Substitutions in a nanobody against a histidine-containing phosphotransfer protein

The target was a histidine-containing phosphotransfer domain-containing protein from Colwelliaceae.

Target sequence: MSVETEQASHYLDLELLQGYLDSLGKAIVEQMFSLYSQQVEIYLHDIERAQVNDSLADWQEHCHKMKGAAASVGMCKLHGQLKLLEKTAASQQQKAVLLTELKLANGQAMLAFKDWLASH

Starting nanobody, numbered sequentially rather than by an antibody scheme: DVQLVESGGGLVQPGGSLRLSCAASGFTSRIPLESWFRQAPGKEREFIGAILIDSGFAYYADSEKGRFTISRDNSKNTLYLQMNSLRPEDTAVYYCAAIARKSPNGREAQKYWGQGTLVTVSS

Predicted complex (target, then binder):
Amino acid sequence: MSVETEQASHYLDLELLQGYLDSLGKAIVEQMFSLYSQQVEIYLHDIERAQVNDSLADWQEHCHKMKGAAASVGMCKLHGQLKLLEKTAASQQQKAVLLTELKLANGQAMLAFKDWLASH
Amino acid sequence: DVQLVESGGGLVQPGGSLRLSCAASGFTSRIPLESWFRQAPGKEREFIGAILIDSGFAYYADSEKGRFTISRDNSKNTLYLQMNSLRPEDTAVYYCAAIARKSPNGREAQKYWGQGTLVTVSS
Repeated sequence: MSVETEQASHYLDLELLQGYLDSLGKAIVEQMFSLYSQQVEIYLHDIERAQVNDSLADWQEHCHKMKGAAASVGMCKLHGQLKLLEKTAASQQQKAVLLTELKLANGQAMLAFKDWLASH
Repeated sequence: DVQLVESGGGLVQPGGSLRLSCAASGFTSRIPLESWFRQAPGKEREFIGAILIDSGFAYYADSEKGRFTISRDNSKNTLYLQMNSLRPEDTAVYYCAAIARKSPNGREAQKYWGQGTLVTVSS
């Protein structure tokens, strides 16, 4: 396993994504990434609103939705982080820090996906 | 034993509609993606569309946009293909497929095929 492949496999389920690529073709996988990129902005906004409003129910609902989206496109590290965030006992103030970390993690996952897709 | 079983094929007149079903069973891990393909006589198997199970988003081959709709009932583990405005050129064996891991602990994603269901569009 090369250093580049090892780093990508940290963020991405490469066997799943290769399966998608082989079965559906690059154009459809590009569509999947594009739709994820649009939809995730909505999820992050809704999670932020839930944090500001101190709504446990809304926090859990929107983390759950983002978790499903991340799983669907093979963002395995991000998916694992969202599993923990969905069920966190963190305070409203602690959730603001966790949300900042989530936004960074999403950016890292999206960059890894874009780089992987460009090289295939 | 994993299985994908298509049903709902049959004879339909041009302009008609038909809904195909694909029941999934025996999978020990979550199925991330299911898809529909078809194979007309003398032609290679052709992609119709796919659905991501967790997000519910569906993706279609350009030639099938507007007439075919993919949906899934996750509580029944059943994939659907709604076909409208059918034409004789749609005559084919229709297959469902899944990309899934063989076991919960396995890393390998594999492609599984159903047996197919025949759709005949003719007067």

Every structure and every effect on binding described here was predicted by computation, not measured.

The first variant carried L33→R in the binder's CDR1, where leucine had rested against target Y20 and L24. It was predicted to underperform its parent, the starting design, which was retained. The arginine could not be placed reliably, but a charged group probably suited this hydrophobic patch less well than leucine did.

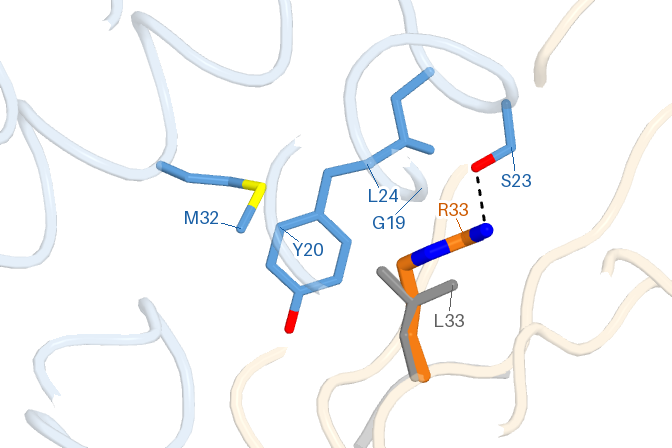
L33→R near target Y20, S23 and L24, with the old side chain in gray, the new one in orange and target residues in blue. Dashes in these pictures mark polar contacts in a single prediction; the text follows the consensus of the predictions, so the two can differ.

A109→V altered a CDR3 alanine that had only grazed target E15 and L16. This variant was expected to bind far more strongly, and it became the parent. Valine settled against both residues, so its two extra methyl groups likely filled space that alanine had left open.

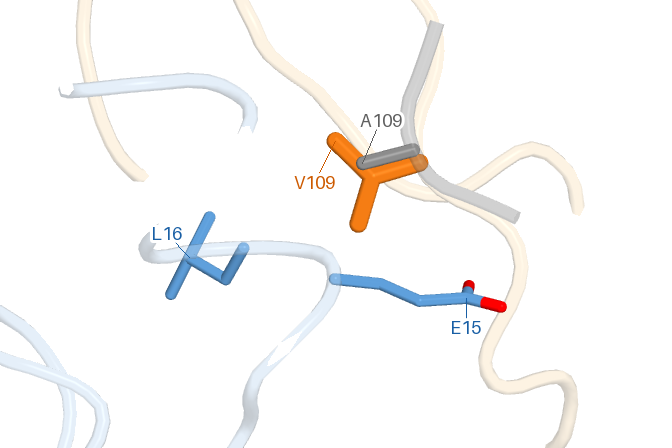
A109→V beside target E15 and L16.

A58→T changed a CDR2 residue that had no lasting contact with the target. Predicted binding after the substitution was stronger, and T58 was carried forward with V109. Threonine made no lasting contact either, so the contacts did not explain the gain. An effect on the nanobody's own backbone was possible, since threonine favors extended conformations.

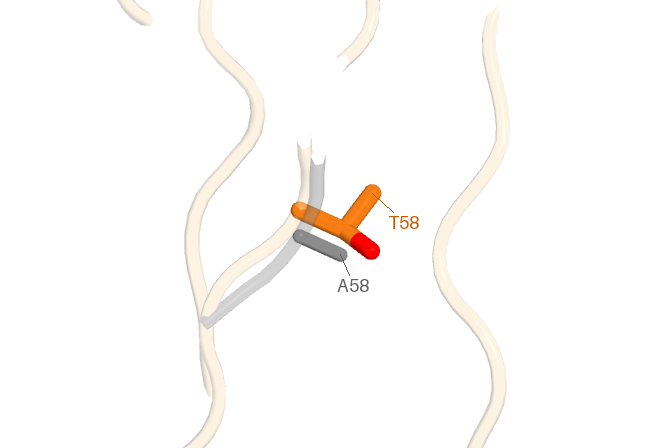
A58→T, with no target residue near enough to be drawn.

L52→P replaced a CDR2 leucine that had lain against target Y20, M32 and S72. The computed consequence was a large loss in binding, and the parent was kept. Proline reached only S72. Binder F57 picked up target A69, but binder A50 lost target L24, and binder Y59 lost target I28 and Q31. Proline restricts the backbone and lacks an amide hydrogen, so it may have distorted CDR2.

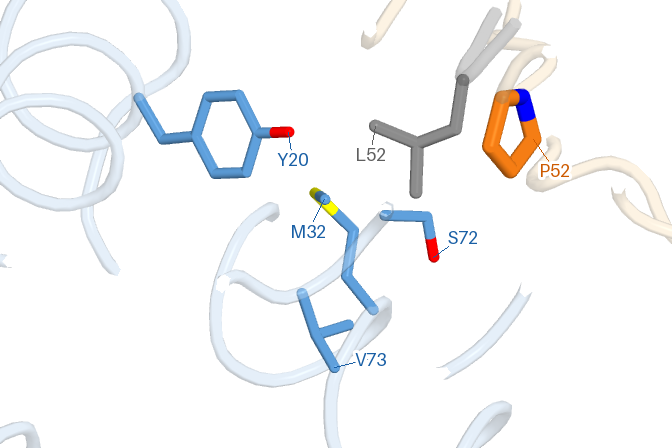
L52→P among target Y20, M32, S72 and V73.

L52→R exchanged the same leucine, next to target Y20, M32 and S72, for arginine. In the predictions this binder fell far short of the parent, and it was set aside. No dependable placement emerged for the arginine. Fitting a long, charged side chain into largely nonpolar surroundings was a plausible cost.

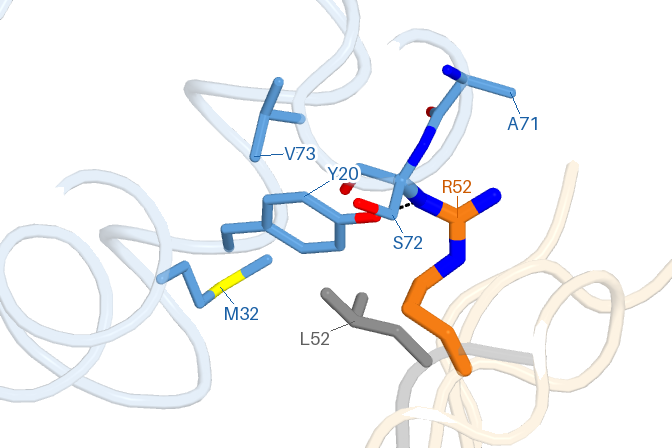
L52→R with target Y20, M32, A71, S72 and V73.

F57→Y added a hydroxyl to a CDR2 ring that had leaned on target L35 and Q39. The variant was expected to bind more weakly than the parent and was not kept. Tyrosine preserved both contacts and formed hydrogen bonds to target Q39 and Y43, while binder S55 gained a backbone hydrogen bond to target S72. These additions did not account for the loss. A polar group gives up bonds to water on entering an interface, and perhaps the new bonds did not repay that cost.

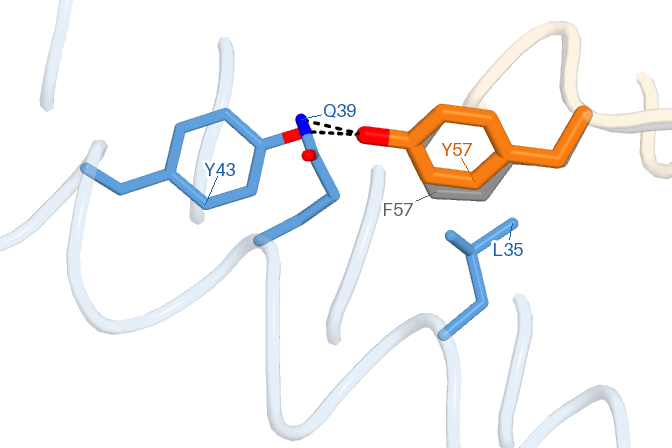
F57→Y beside target L35, Q39 and Y43.

S55→G removed the side chain of a CDR2 serine that had brushed target G68, A69 and S72. Modelled binding afterward was far weaker, so serine stayed. Glycine made a backbone hydrogen bond to S72, while binder A50 lost its contact with target L24. The extra flexibility of glycine may have made the loop harder to hold in its bound shape.

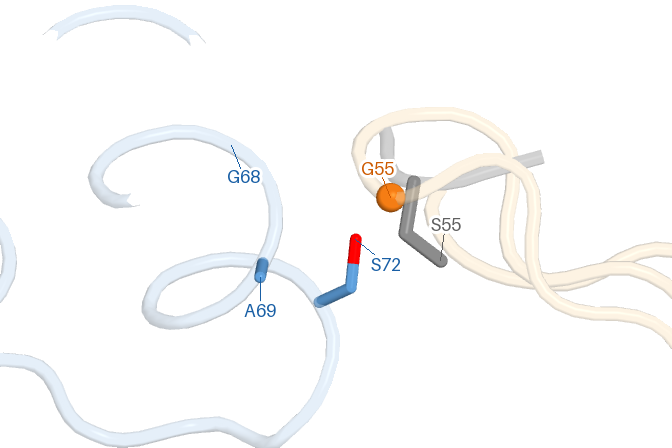
S55→G next to target G68, A69 and S72.

P32→L replaced a CDR1 proline that had sat against target L16. The predicted result was a loss in binding, and the parent remained. Although larger, leucine only skimmed target L16 and Y20. Binder A50 also parted from target L24, and binder V109 from target E15, suggesting that the longer side chain disturbed how the nanobody was seated.

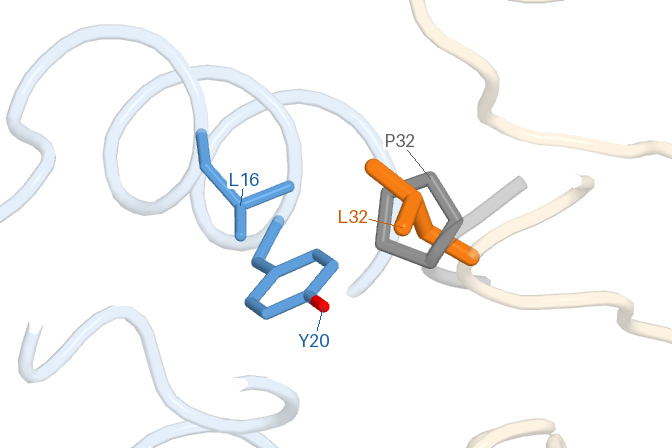
P32→L near target L16 and Y20.

A50→M lengthened a CDR2 residue that had touched target L24. This binder was computed to underperform the parent and was dropped. Methionine reached target I28 and M32 instead, and binder S55 gained a backbone hydrogen bond to target S72. Binder Y59, however, lost target M32 and L35. The methionine probably competed for a surface that the tyrosine already covered.

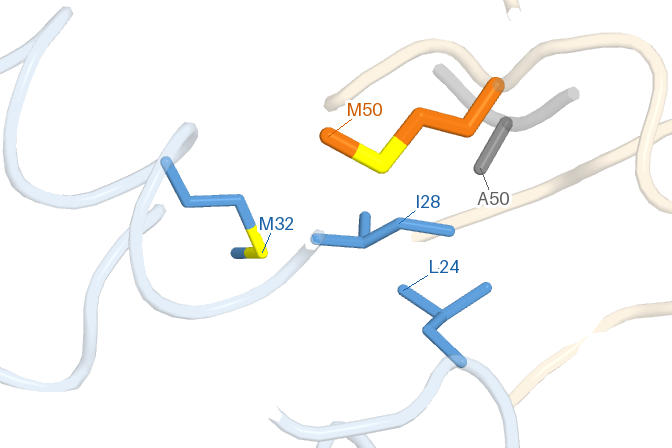
A50→M with target L24, I28 and M32.

The next variant combined L52→A in CDR2 with E108→Y in CDR3. The leucine had contacted target Y20, M32 and S72, and the glutamate had made a backbone hydrogen bond to target E15. The pair was expected to give far stronger binding, and both substitutions joined V109 and T58 in the parent.

Neither new residue touched much: A52 grazed target S72, and Y108 grazed target E15. Elsewhere, binder S55 and framework Y60 gained backbone hydrogen bonds to target S72 and Q31, respectively, and binder F57 reached target A69. Binder A50 lost target L24, and binder Y59 lost target I28. A small residue at 52 may have let CDR2 settle differently, without proline's constraint or arginine's charge. Removing a negative charge near target E15 may also have helped. Neither substitution was assessed alone, so the credit could not be divided.

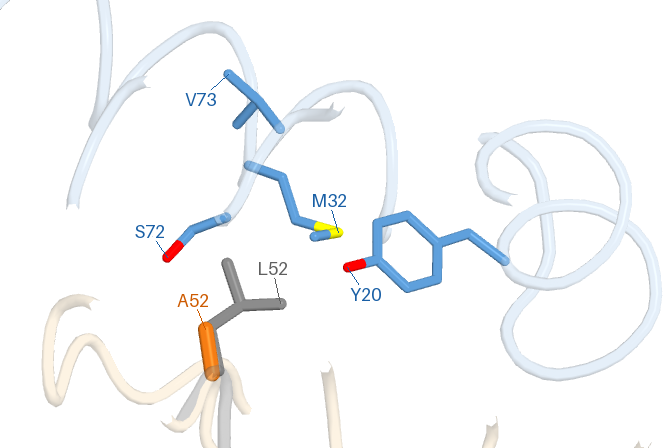
L52→A among target Y20, M32, S72 and V73.

P32→V in CDR1 came together with R101→E in CDR3. The proline had rested on target L16, and the arginine had formed a salt bridge with target D13. Predicted binding after these substitutions was far weaker, and neither was kept. Valine still met L16, but glutamate found no stable partner. Binder I99 also lost target S23, and binder V109 lost target E15. Reversing the charge near the target's acidic D13 and E15 was a likely contributor, though its effect could not be separated from losing the proline.

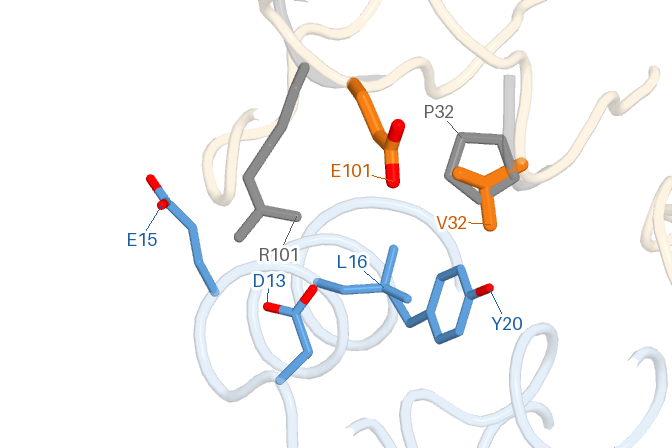
P32→V and R101→E with target D13, E15, L16 and Y20.

Q110→V changed a CDR3 glutamine that had no persistent contact with the target. It made essentially no difference to computed binding, and the parent kept Q110. Valine did not engage the target either, consistent with a position that contributed little to the interface.

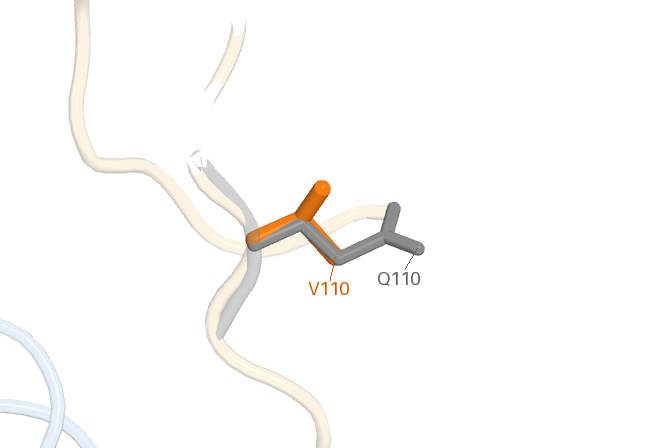
Q110→V, with no target residue close enough to appear.

S55→T added a methyl group to the CDR2 serine, which in this parent made both backbone and side-chain hydrogen bonds to target S72. The binder was predicted to underperform the parent and was discarded. Threonine lay against target A69 in place of those bonds, while binder D54 lost target A71 and binder F57 lost A69. The branch probably crowded a closely fitted turn.

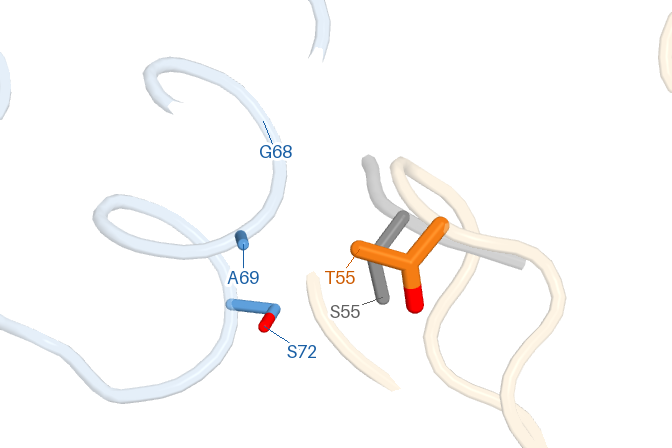
S55→T next to target G68, A69 and S72.

S55→Y put an aromatic ring in place of the same serine, the hydrogen-bonding partner of target S72. This variant was expected to bind far more weakly than the parent, which again stood. Tyrosine spread over target Q39, Y43, G68, A69 and S72, but the serine's hydrogen bonds disappeared. So did the contacts of binder D54 and F57 with target A71 and A69, and the bond from binder Y60 to target Q31. The ring seemed to gain its broad footprint by displacing its neighbors.

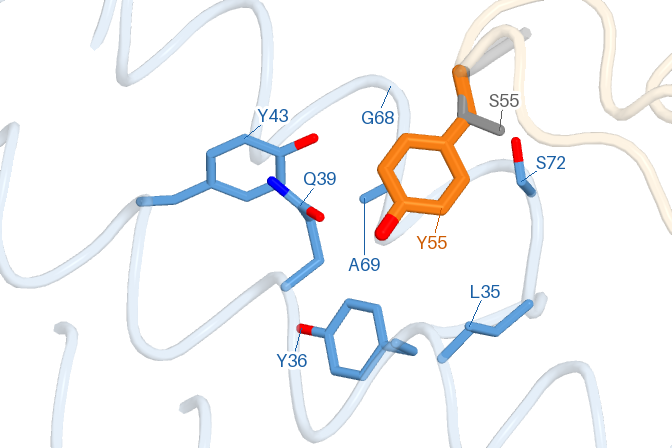
S55→Y with target Q39, Y43, G68, A69 and S72.

F57→V shortened the CDR2 residue whose ring now covered target L35, Q39 and A69. Computed binding afterward was far weaker, and phenylalanine was retained. Valine made only glancing contact with L35. Binder Y59 regained target I28, but binder Y60 lost its backbone hydrogen bond to target Q31. Valine was apparently too short to span this surface, despite being hydrophobic.

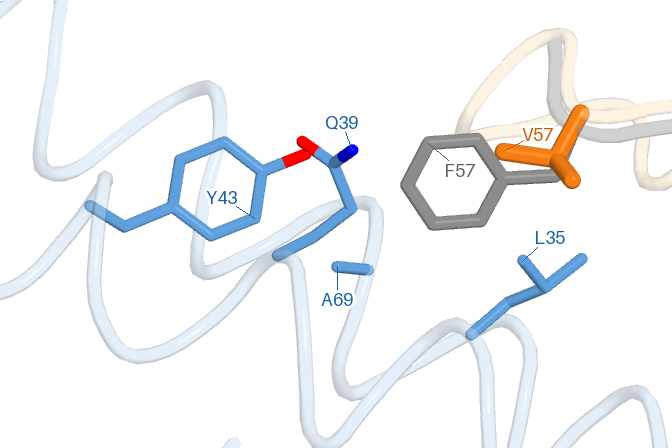
F57→V near target L35, Q39, Y43 and A69.

F57→A and Y59→T replaced two CDR2 rings at once. The phenylalanine had covered target L35, Q39 and A69, and the tyrosine had covered target Q31, M32 and L35. The predicted consequence was a large loss in binding, and the parent was unchanged. Alanine scarcely reached L35 and Q39, threonine held only Q31, and binder Y60 lost its bond to Q31. Reduced coverage of this target helix was the likely cause, although the share due to Y59→T was not isolated.

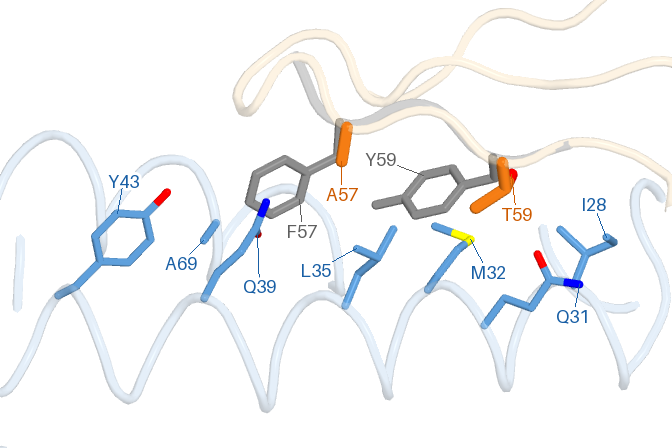
F57→A and Y59→T with target Q31, M32, L35, Q39 and A69.

The best design overall carried L52→A, A58→T, E108→Y and A109→V. It was predicted to bind far more strongly than the starting nanobody, and its interface was modelled with confidence.

Final sequence: DVQLVESGGGLVQPGGSLRLSCAASGFTSRIPLESWFRQAPGKEREFIGAIAIDSGFTYYADSEKGRFTISRDNSKNTLYLQMNSLRPEDTAVYYCAAIARKSPNGRYVQKYWGQGTLVTVSS

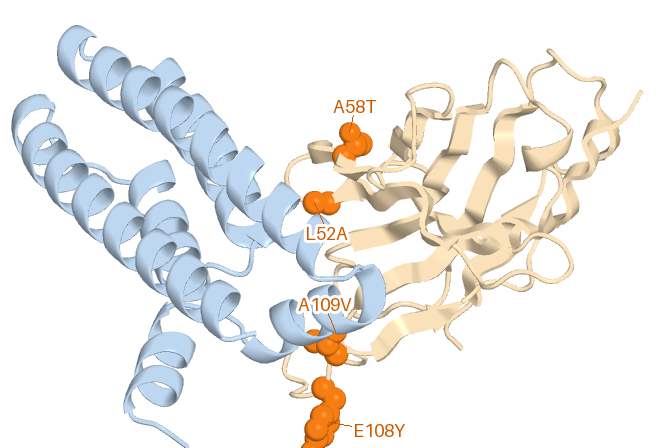
The whole final complex, with the target in pale blue, the binder in pale orange and the side chains that differ from the start as orange spheres.

The predictions favored a binder that covered the target's helices with closely fitted nonpolar and aromatic side chains. Binder F57 and Y59 lay along target Q31, M32, L35 and Q39, and phenylalanine at 57 was preferred to both tyrosine and valine. Binder L33, I99 and framework F47 together covered target Y20, S23, L24 and I28, although the last two binder positions were never varied. Target L16 was met by a compact proline at binder position 32 and by valine at 109, which gave the largest predicted gain of any single substitution.

The favored polar contacts were a small serine at binder position 55 bonded to target S72, and a positive R101 paired with target D13. Hydrogen bonds from binder K111 to target S23 and from binder Y60 to target Q31 accompanied them. The predictions also preferred threonine at 58, and alanine at 52 together with tyrosine at 108, though these residues had little or no contact with the target.

They disfavored arginine at binder positions 33 and 52, proline at 52, leucine at 32, methionine at 50, glycine or larger residues at 55, and glutamate at 101 combined with valine at 32. Extra contacts alone did not ensure stronger predicted binding: added bulk was favored where it appeared to fill a gap, and disfavored at 32, 50 and 55, where it cost other binder residues their hold on the target.